Tuning a nanobody against a DUF2147 protein

A glutamate on a strand of the DUF2147 domain-containing protein from Acidisoma stands out in a binding site made mostly of uncharged residues. It forms a salt bridge with the starting nanobody, whose CDR2 loop lies across the neighbouring strands. All structures and outcomes here are computed, and none has been checked by experiment.

Target sequence: MIGLASAAPLAQAGGTKTEVWSGAYHCAQGATGLTLTLLVQPDGGTVGLFEFYPVSANPAVPTGCFDMAGMMDRNHHLVLAPGAWRRRPDNYVTVGLTGDETAGDHLVGTIQGPGCTTFALTRQTTPTQPSACASVTS

Starting nanobody: QVQLQESGGGLVQAGGSLRLSCAASGNTFSRYNMGWYRQAPGKEREFVAAITSRGITFYADSVKGRFTISRDNAKNTVYLQMNSLKPEDTAVYYCASNDTGYWGQGTQVTVSS

Predicted structure:
Amino acid sequence: MIGLASAAPLAQAGGTKTEVWSGAYHCAQGATGLTLTLLVQPDGGTVGLFEFYPVSANPAVPTGCFDMAGMMDRNHHLVLAPGAWRRRPDNYVTVGLTGDETAGDHLVGTIQGPGCTTFALTRQTTPTQPSACASVTS
Amino acid sequence: QVQLQESGGGLVQAGGSLRLSCAASGNTFSRYNMGWYRQAPGKEREFVAAITSRGITFYADSVKGRFTISRDNAKNTVYLQMNSLKPEDTAVYYCASNDTGYWGQGTQVTVSS
Repeated sequence: MIGLASAAPLAQAGGTKTEVWSGAYHCAQGATGLTLTLLVQPDGGTVGLFEFYPVSANPAVPTGCFDMAGMMDRNHHLVLAPGAWRRRPDNYVTVGLTGDETAGDHLVGTIQGPGCTTFALTRQTTPTQPSACASVTS
Repeated sequence: QVQLQESGGGLVQAGGSLRLSCAASGNTFSRYNMGWYRQAPGKEREFVAAITSRGITFYADSVKGRFTISRDNAKNTVYLQMNSLKPEDTAVYYCASNDTGYWGQGTQVTVSS
């Protein structure tokens, strides 16, 4: 009998995949940097962190972040609704997003919010700089 | 190959607290996204909490506000602080490296009423 518990867990990575996407979106404040961190479960249930920040084209935008939840389906279609703020700049509201992953490396779509239009993100395969919206222990 | 070892489980009264630890081997721990999962007898394994390599945390709705995941990259260790424990939290708790194929043997947590 070979029923080693270690072998069974090695065949399954806990079922959850972590994805990081970076790029920009557009709303009433103008072009804004976006890093979207997703935790995608085997059934497609997805939670995420919407992290926004200034870009060179729009340096006056503040940094902020809020939770997201929704679904990533097997056709790589993503729908996320906003949740609680983790870091809220004055007079900002949360937004939702709907988009599609293409070629495994681009995620594009629309932002649901006042004065919002589109977002475009590229998959990040290497660690990025520490998040201003996370607790980092070193 | 990463080796993970959980510790800190035990018997605790409802309303009590426990802190689980997950020690990881290897020099690349700081790059891994880590998670806690649990499985009660006769139930499917469920997600509890995760912490990314960038320190971003996520929680299952059933534990949000009561459990806190953290990591210490210098010690290659992930922690799960469990407060306000309930009998439904009774399970074997597993540490896992998300996105890889490895996790530990588990540690039993039993919450009595």

Numbering runs sequentially along each chain, without an antibody scheme. Every change is to the nanobody, and each variant is built on and compared with the working design, the best so far.

Problem: Thr100 in CDR3 has no steady contact with the target. What does T100F do?

Solution: The prediction is essentially unchanged. Phe100 finds no lasting partner either, and the nanobody's Asp99 loses its hydrogen bond to the backbone of target Thr18. The change is not kept.

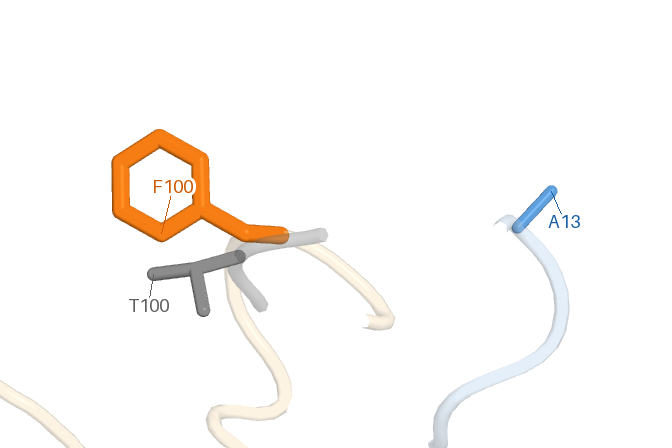
T100F near target Ala13, with the old side chain gray, the new one orange and target residues blue. In every panel, a dashed line is a polar contact in that particular model; the text counts only contacts that most of the models share.

Problem: Phe58 in CDR2 rests on target Thr37, Leu39, Val47 and Gly48, while Asp99 in CDR3 bonds to the target's Thr18 backbone. How does F58D with D99M fare?

Solution: It comes out far behind in the prediction, with no reliable binding arrangement. Placing a charge on a largely nonpolar patch is a plausible cause, but this variant cannot separate the two changes.

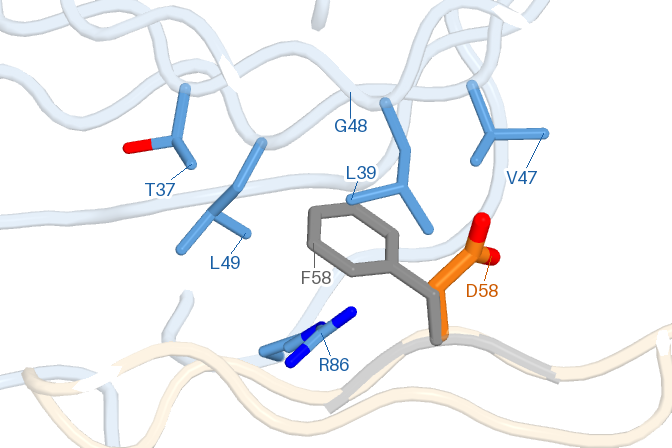
F58D overlaid on the working pose, near target Thr37, Leu39 and Val47.

Problem: Gly101 in CDR3 makes no lasting target contact. What follows from G101V?

Solution: Computed binding drops sharply, and the nanobody's placement becomes uncertain. Contacts do not explain this. The loop may need glycine's flexibility or small size.

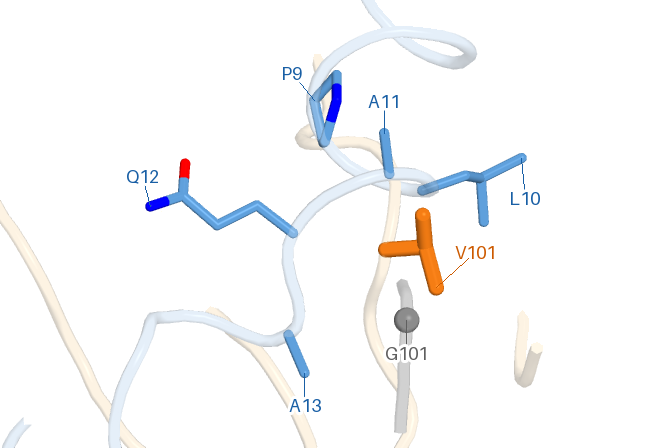
G101V overlaid on the working pose, near target Pro9 through Ala13.

Problem: F58N puts a neutral amide in place of the ring covering target Thr37, Leu39, Val47 and Gly48. What is the effect?

Solution: It is predicted to impair binding severely, and no dependable complex emerges. Asparagine is smaller and polar, so it probably cannot replace the ring's broad nonpolar face.

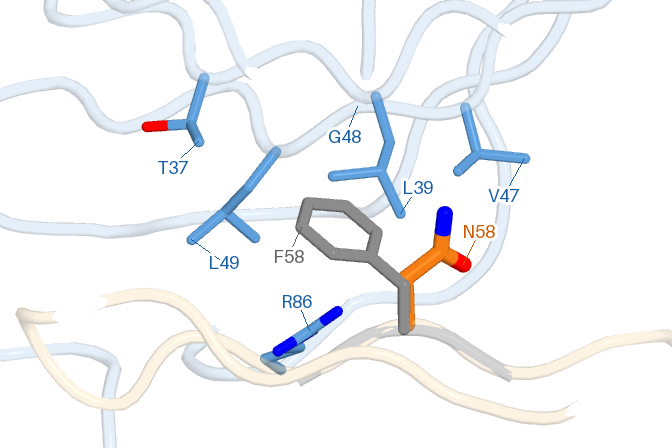
F58N overlaid on the working pose, near target Thr37, Leu39 and Val47.

Problem: Ser53 in CDR2 has no steady partner, and Asp99 bonds to the backbone of target Thr18. What happens with S53Y and D99W together?

Solution: The variant falls far behind in the prediction and has no trustworthy placement. Either bulky ring might crowd the interface, or the lost aspartate might matter.

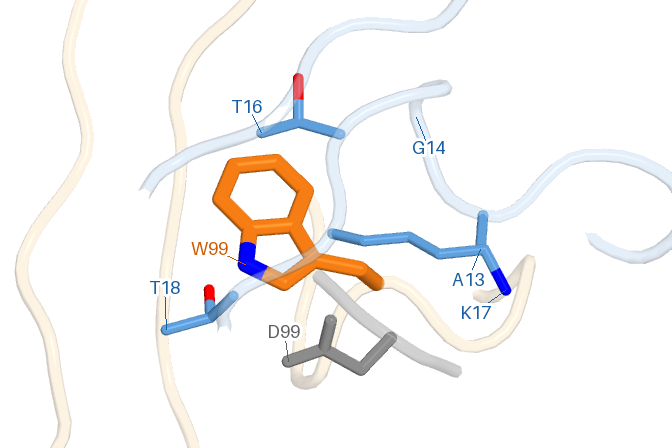
D99W overlaid on the working pose, near target Thr16, Lys17 and Thr18.

Problem: Arg54 in CDR2 forms the salt bridge with target Glu51, bonds to the Gln129 backbone and leans on Ser131. How does R54K compare?

Solution: Computed binding goes down steeply, leaving the docking in doubt. Lysine keeps the charge, so arginine's reach and its flat group of hydrogen-bond donors probably matter too.

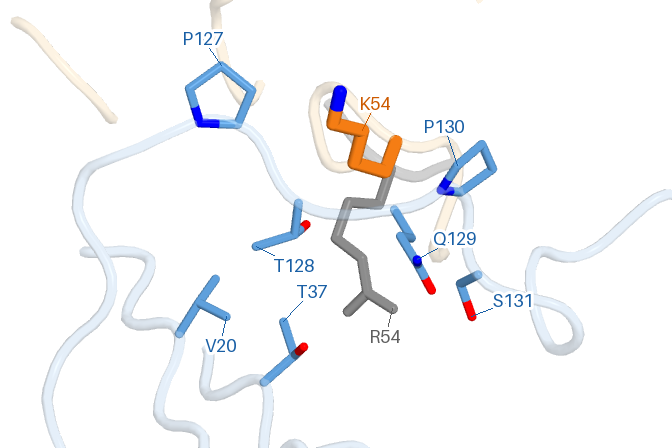
R54K near target Val20, Thr37 and Pro127 through Ser131.

Problem: Thr57 in CDR2 uses its backbone to hydrogen-bond with target Arg86. What does T57N do?

Solution: The prediction stays about level, and the change is not kept. Asn57 makes the same bond, as expected of a contact that does not use the side chain.

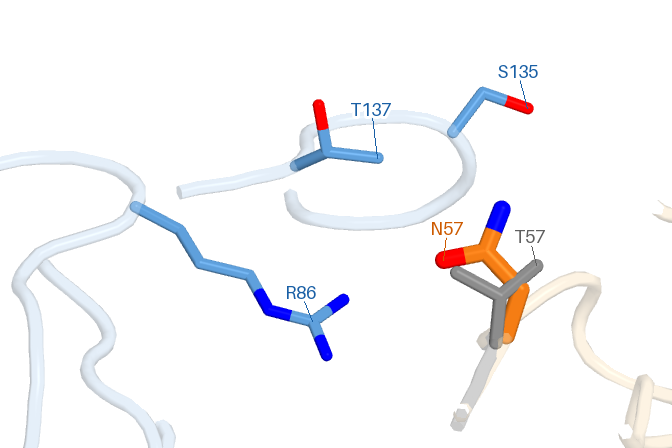
T57N near target Arg86, Ser135 and Thr137.

Problem: Ile56 in CDR2 sits against target Thr37, Leu49, Ser131 and Ala134. What comes of I56D?

Solution: It is predicted to impair binding, and the modelled complex becomes unreliable. A carboxylate is probably costly to shield from water beside the target's leucine.

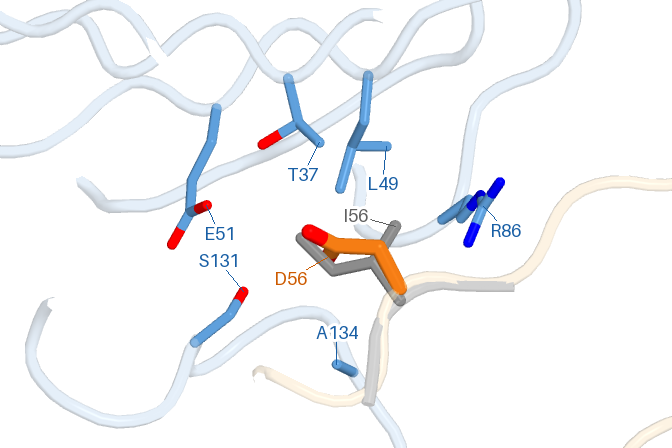
I56D overlaid on the working pose, near target Thr37, Leu49 and Glu51.

Problem: T100Y offers a ring with a hydroxyl where Thr100 has no steady partner. What is the result?

Solution: Computed binding holds roughly steady, so threonine stays. Like phenylalanine, tyrosine makes no lasting contact, which suggests that this side chain lies outside the interface.

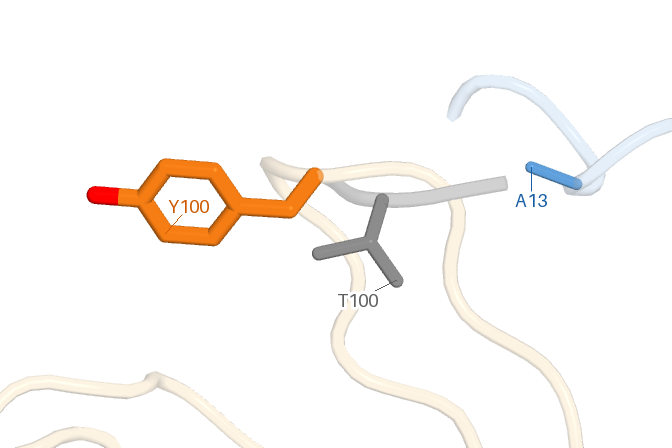
T100Y near target Ala13.

Problem: R54Y replaces the arginine that engages target Glu51, Gln129 and Ser131, and G101W replaces a glycine without steady contacts. How does the pair perform?

Solution: It comes out far behind in the prediction, without a credible docked structure. Tyrosine cannot form the salt bridge and tryptophan may distort CDR3. Both positions were sensitive on their own, so either could be responsible.

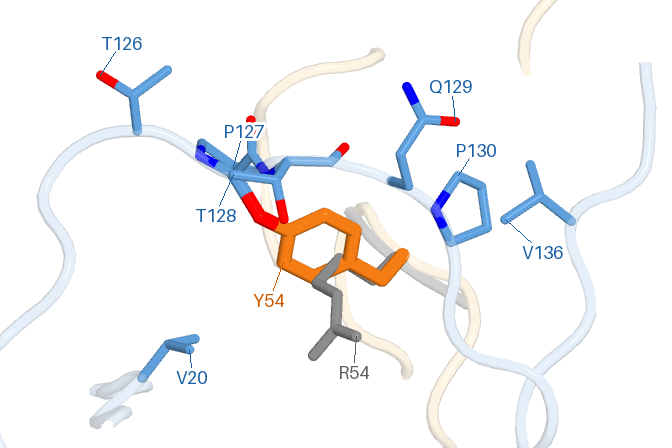
R54Y near target Val20 and Thr126 through Pro130.

Problem: What does F58D do alone, replacing the ring that lies on target Thr37, Leu39, Val47 and Gly48?

Solution: Computed binding falls a long way, with no convincing placement. This change is enough for a large loss without D99M. As with asparagine, the likely reason is a small polar group on a patch suited to nonpolar cover.

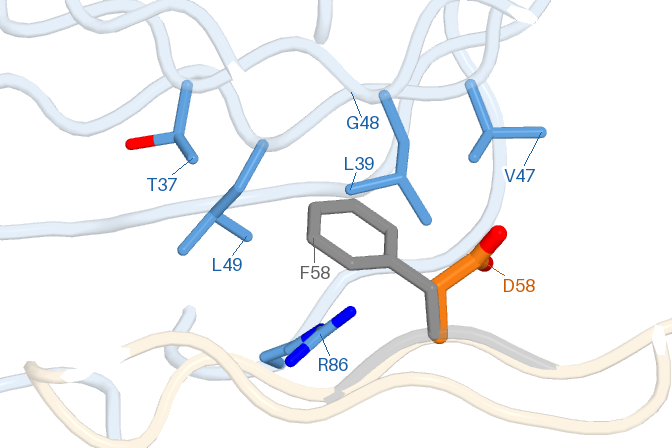
F58D overlaid on the working pose, near target Leu39, Val47 and Gly48.

Problem: Thr52 in CDR2 only grazes target Thr18 and Thr37. What does T52F bring?

Solution: It is predicted to improve binding and becomes the working design. Phe52 lies against target Thr18, Val20, Thr37 and Leu39, apparently filling space that threonine left open. Elsewhere, the nanobody's Arg31 meets target Thr128, while its Asn33 gains a hydrogen bond to Thr18 and its Asn98 settles against that same threonine.

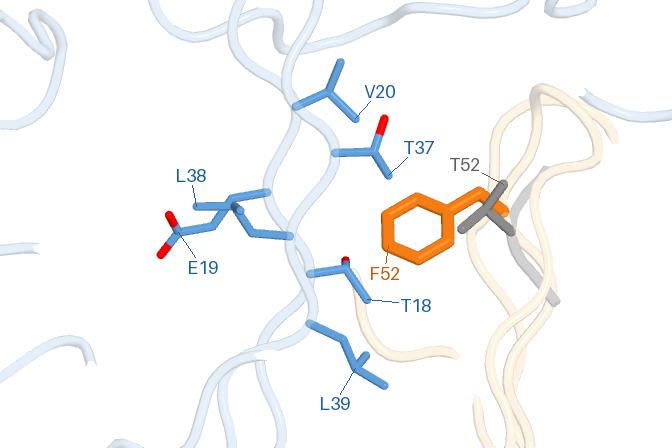
T52F near target Thr18, Val20, Thr37 and Leu39.

Problem: In the working design, Ser53 bonds to the backbone of target Pro127, and Ile56 touches target Leu49, Ser131 and Cys133. What do S53A and I56V do together?

Solution: The variant comes out ahead in the prediction, and both changes are carried forward. Ala53 gives up the hydrogen bond and just brushes Pro127, while Val56 rests on Thr37 and Leu49. Smaller side chains may let CDR2 seat better, but neither change can take the credit alone.

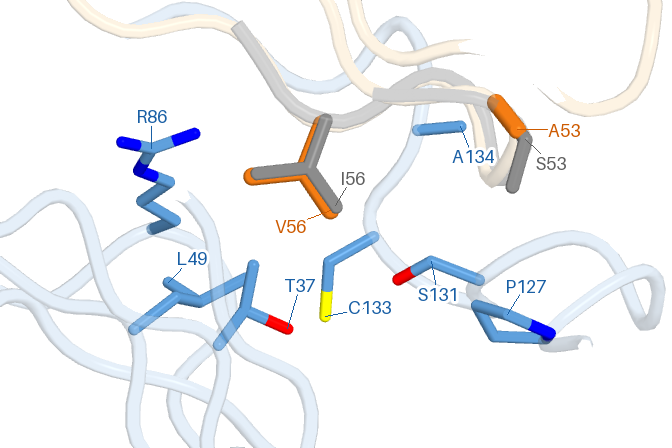
I56V and S53A near target Thr37, Leu49 and Pro127.

Problem: Asn33 in CDR1 both touches and hydrogen-bonds to target Thr18. What is the effect of N33R?

Solution: Computed binding goes down heavily, and the nanobody has no well-defined position. Arginine is probably too long for a spot where a short amide fits closely.

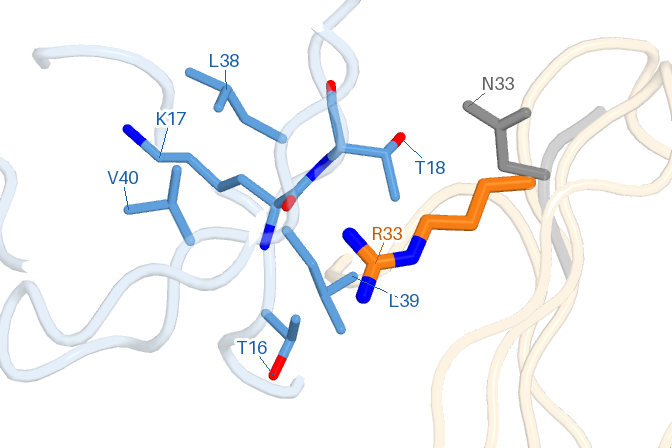
N33R overlaid on the working pose, near target Thr16, Thr18 and Leu39.

Problem: Asp99 hydrogen-bonds to target Thr18 in the working design. How does D99N, similar in shape but uncharged, fare?

Solution: It is predicted to impair binding greatly. Asn99 has no steady contact, although the nanobody's Phe58 gains one with target Leu49. The carboxylate may be the better acceptor for Thr18. That may not be the whole story, since T100F lost an Asp99 bond in the starting design at no evident cost.

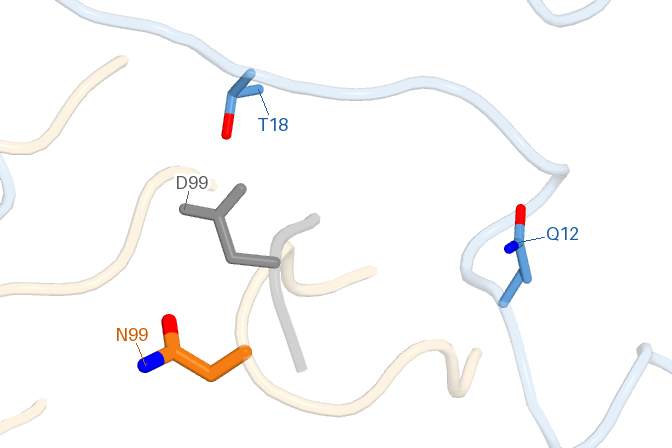
D99N near target Gln12 and Thr18.

Problem: Gly55 in CDR2 lightly touches target Ala134 and Ser135. What follows from G55M?

Solution: Computed binding goes up, and this becomes the working design. Met55 only skims target Pro130, Ala134 and Ser135, while the nanobody's Ala53 now rests on target Thr128. Such light contacts explain little, though the loop may have shifted into a better fit.

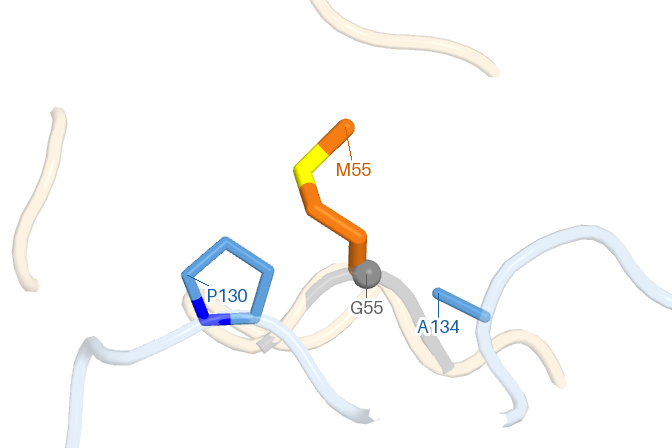
G55M near target Pro130 and Ala134.

Problem: F58Y adds a hydroxyl to the ring lying on target Thr37, Leu39, Val47 and Gly48. How does it compare?

Solution: It comes out behind in the prediction, so phenylalanine stays. Tyr58 still covers Leu39, Val47 and Gly48, and it hydrogen-bonds to the backbone of Thr37 and Leu49. Those bonds may not repay the cost of burying a polar group, consistent with the results for aspartate and asparagine.

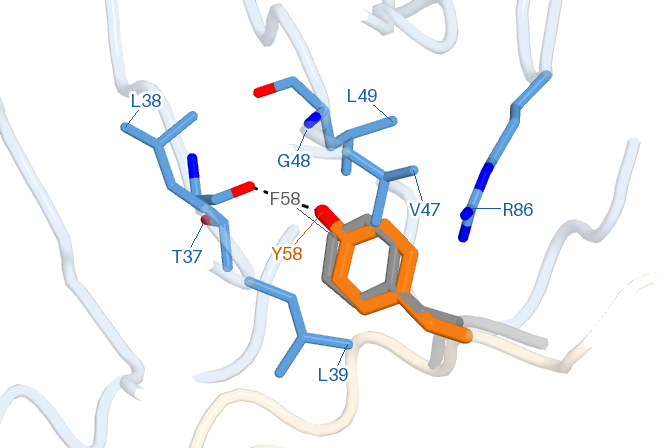
F58Y near target Thr37, Leu39, Val47 and Leu49.

The best design overall carries T52F, S53A, G55M and I56V, all in CDR2. It comes out far ahead of the start in the prediction, with a confidently modelled interface.

Final nanobody: QVQLQESGGGLVQAGGSLRLSCAASGNTFSRYNMGWYRQAPGKEREFVAAIFARMVTFYADSVKGRFTISRDNAKNTVYLQMNSLKPEDTAVYYCASNDTGYWGQGTQVTVSS

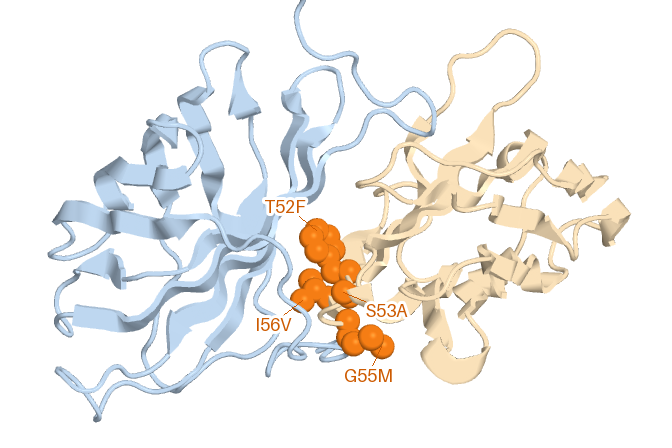
The final complex, with the target pale blue, the nanobody pale orange and the changed side chains as orange spheres.

For this target, the predictions favor nonpolar cover over the strands. That means phenylalanine at nanobody position 58 on target Thr37, Leu39, Val47 and Gly48, and another at 52 on Thr18, Val20 and Thr37. A modest aliphatic residue at 56 suits target Leu49, with valine there favored in combination with Ala53. Methionine is preferred to glycine at 55, for less clear reasons.

Around this core, the predictions favor specific polar partners: the nanobody's Arg54 for target Glu51 and the loop around Gln129, and its Asn33 and Asp99 for target Thr18. Positions 57 and 100 tolerate the changes tried. The predictions argue against polar groups at 58, aspartate at 56, arginine at 33 and replacing Gly101, and against even the conservative swaps R54K and D99N.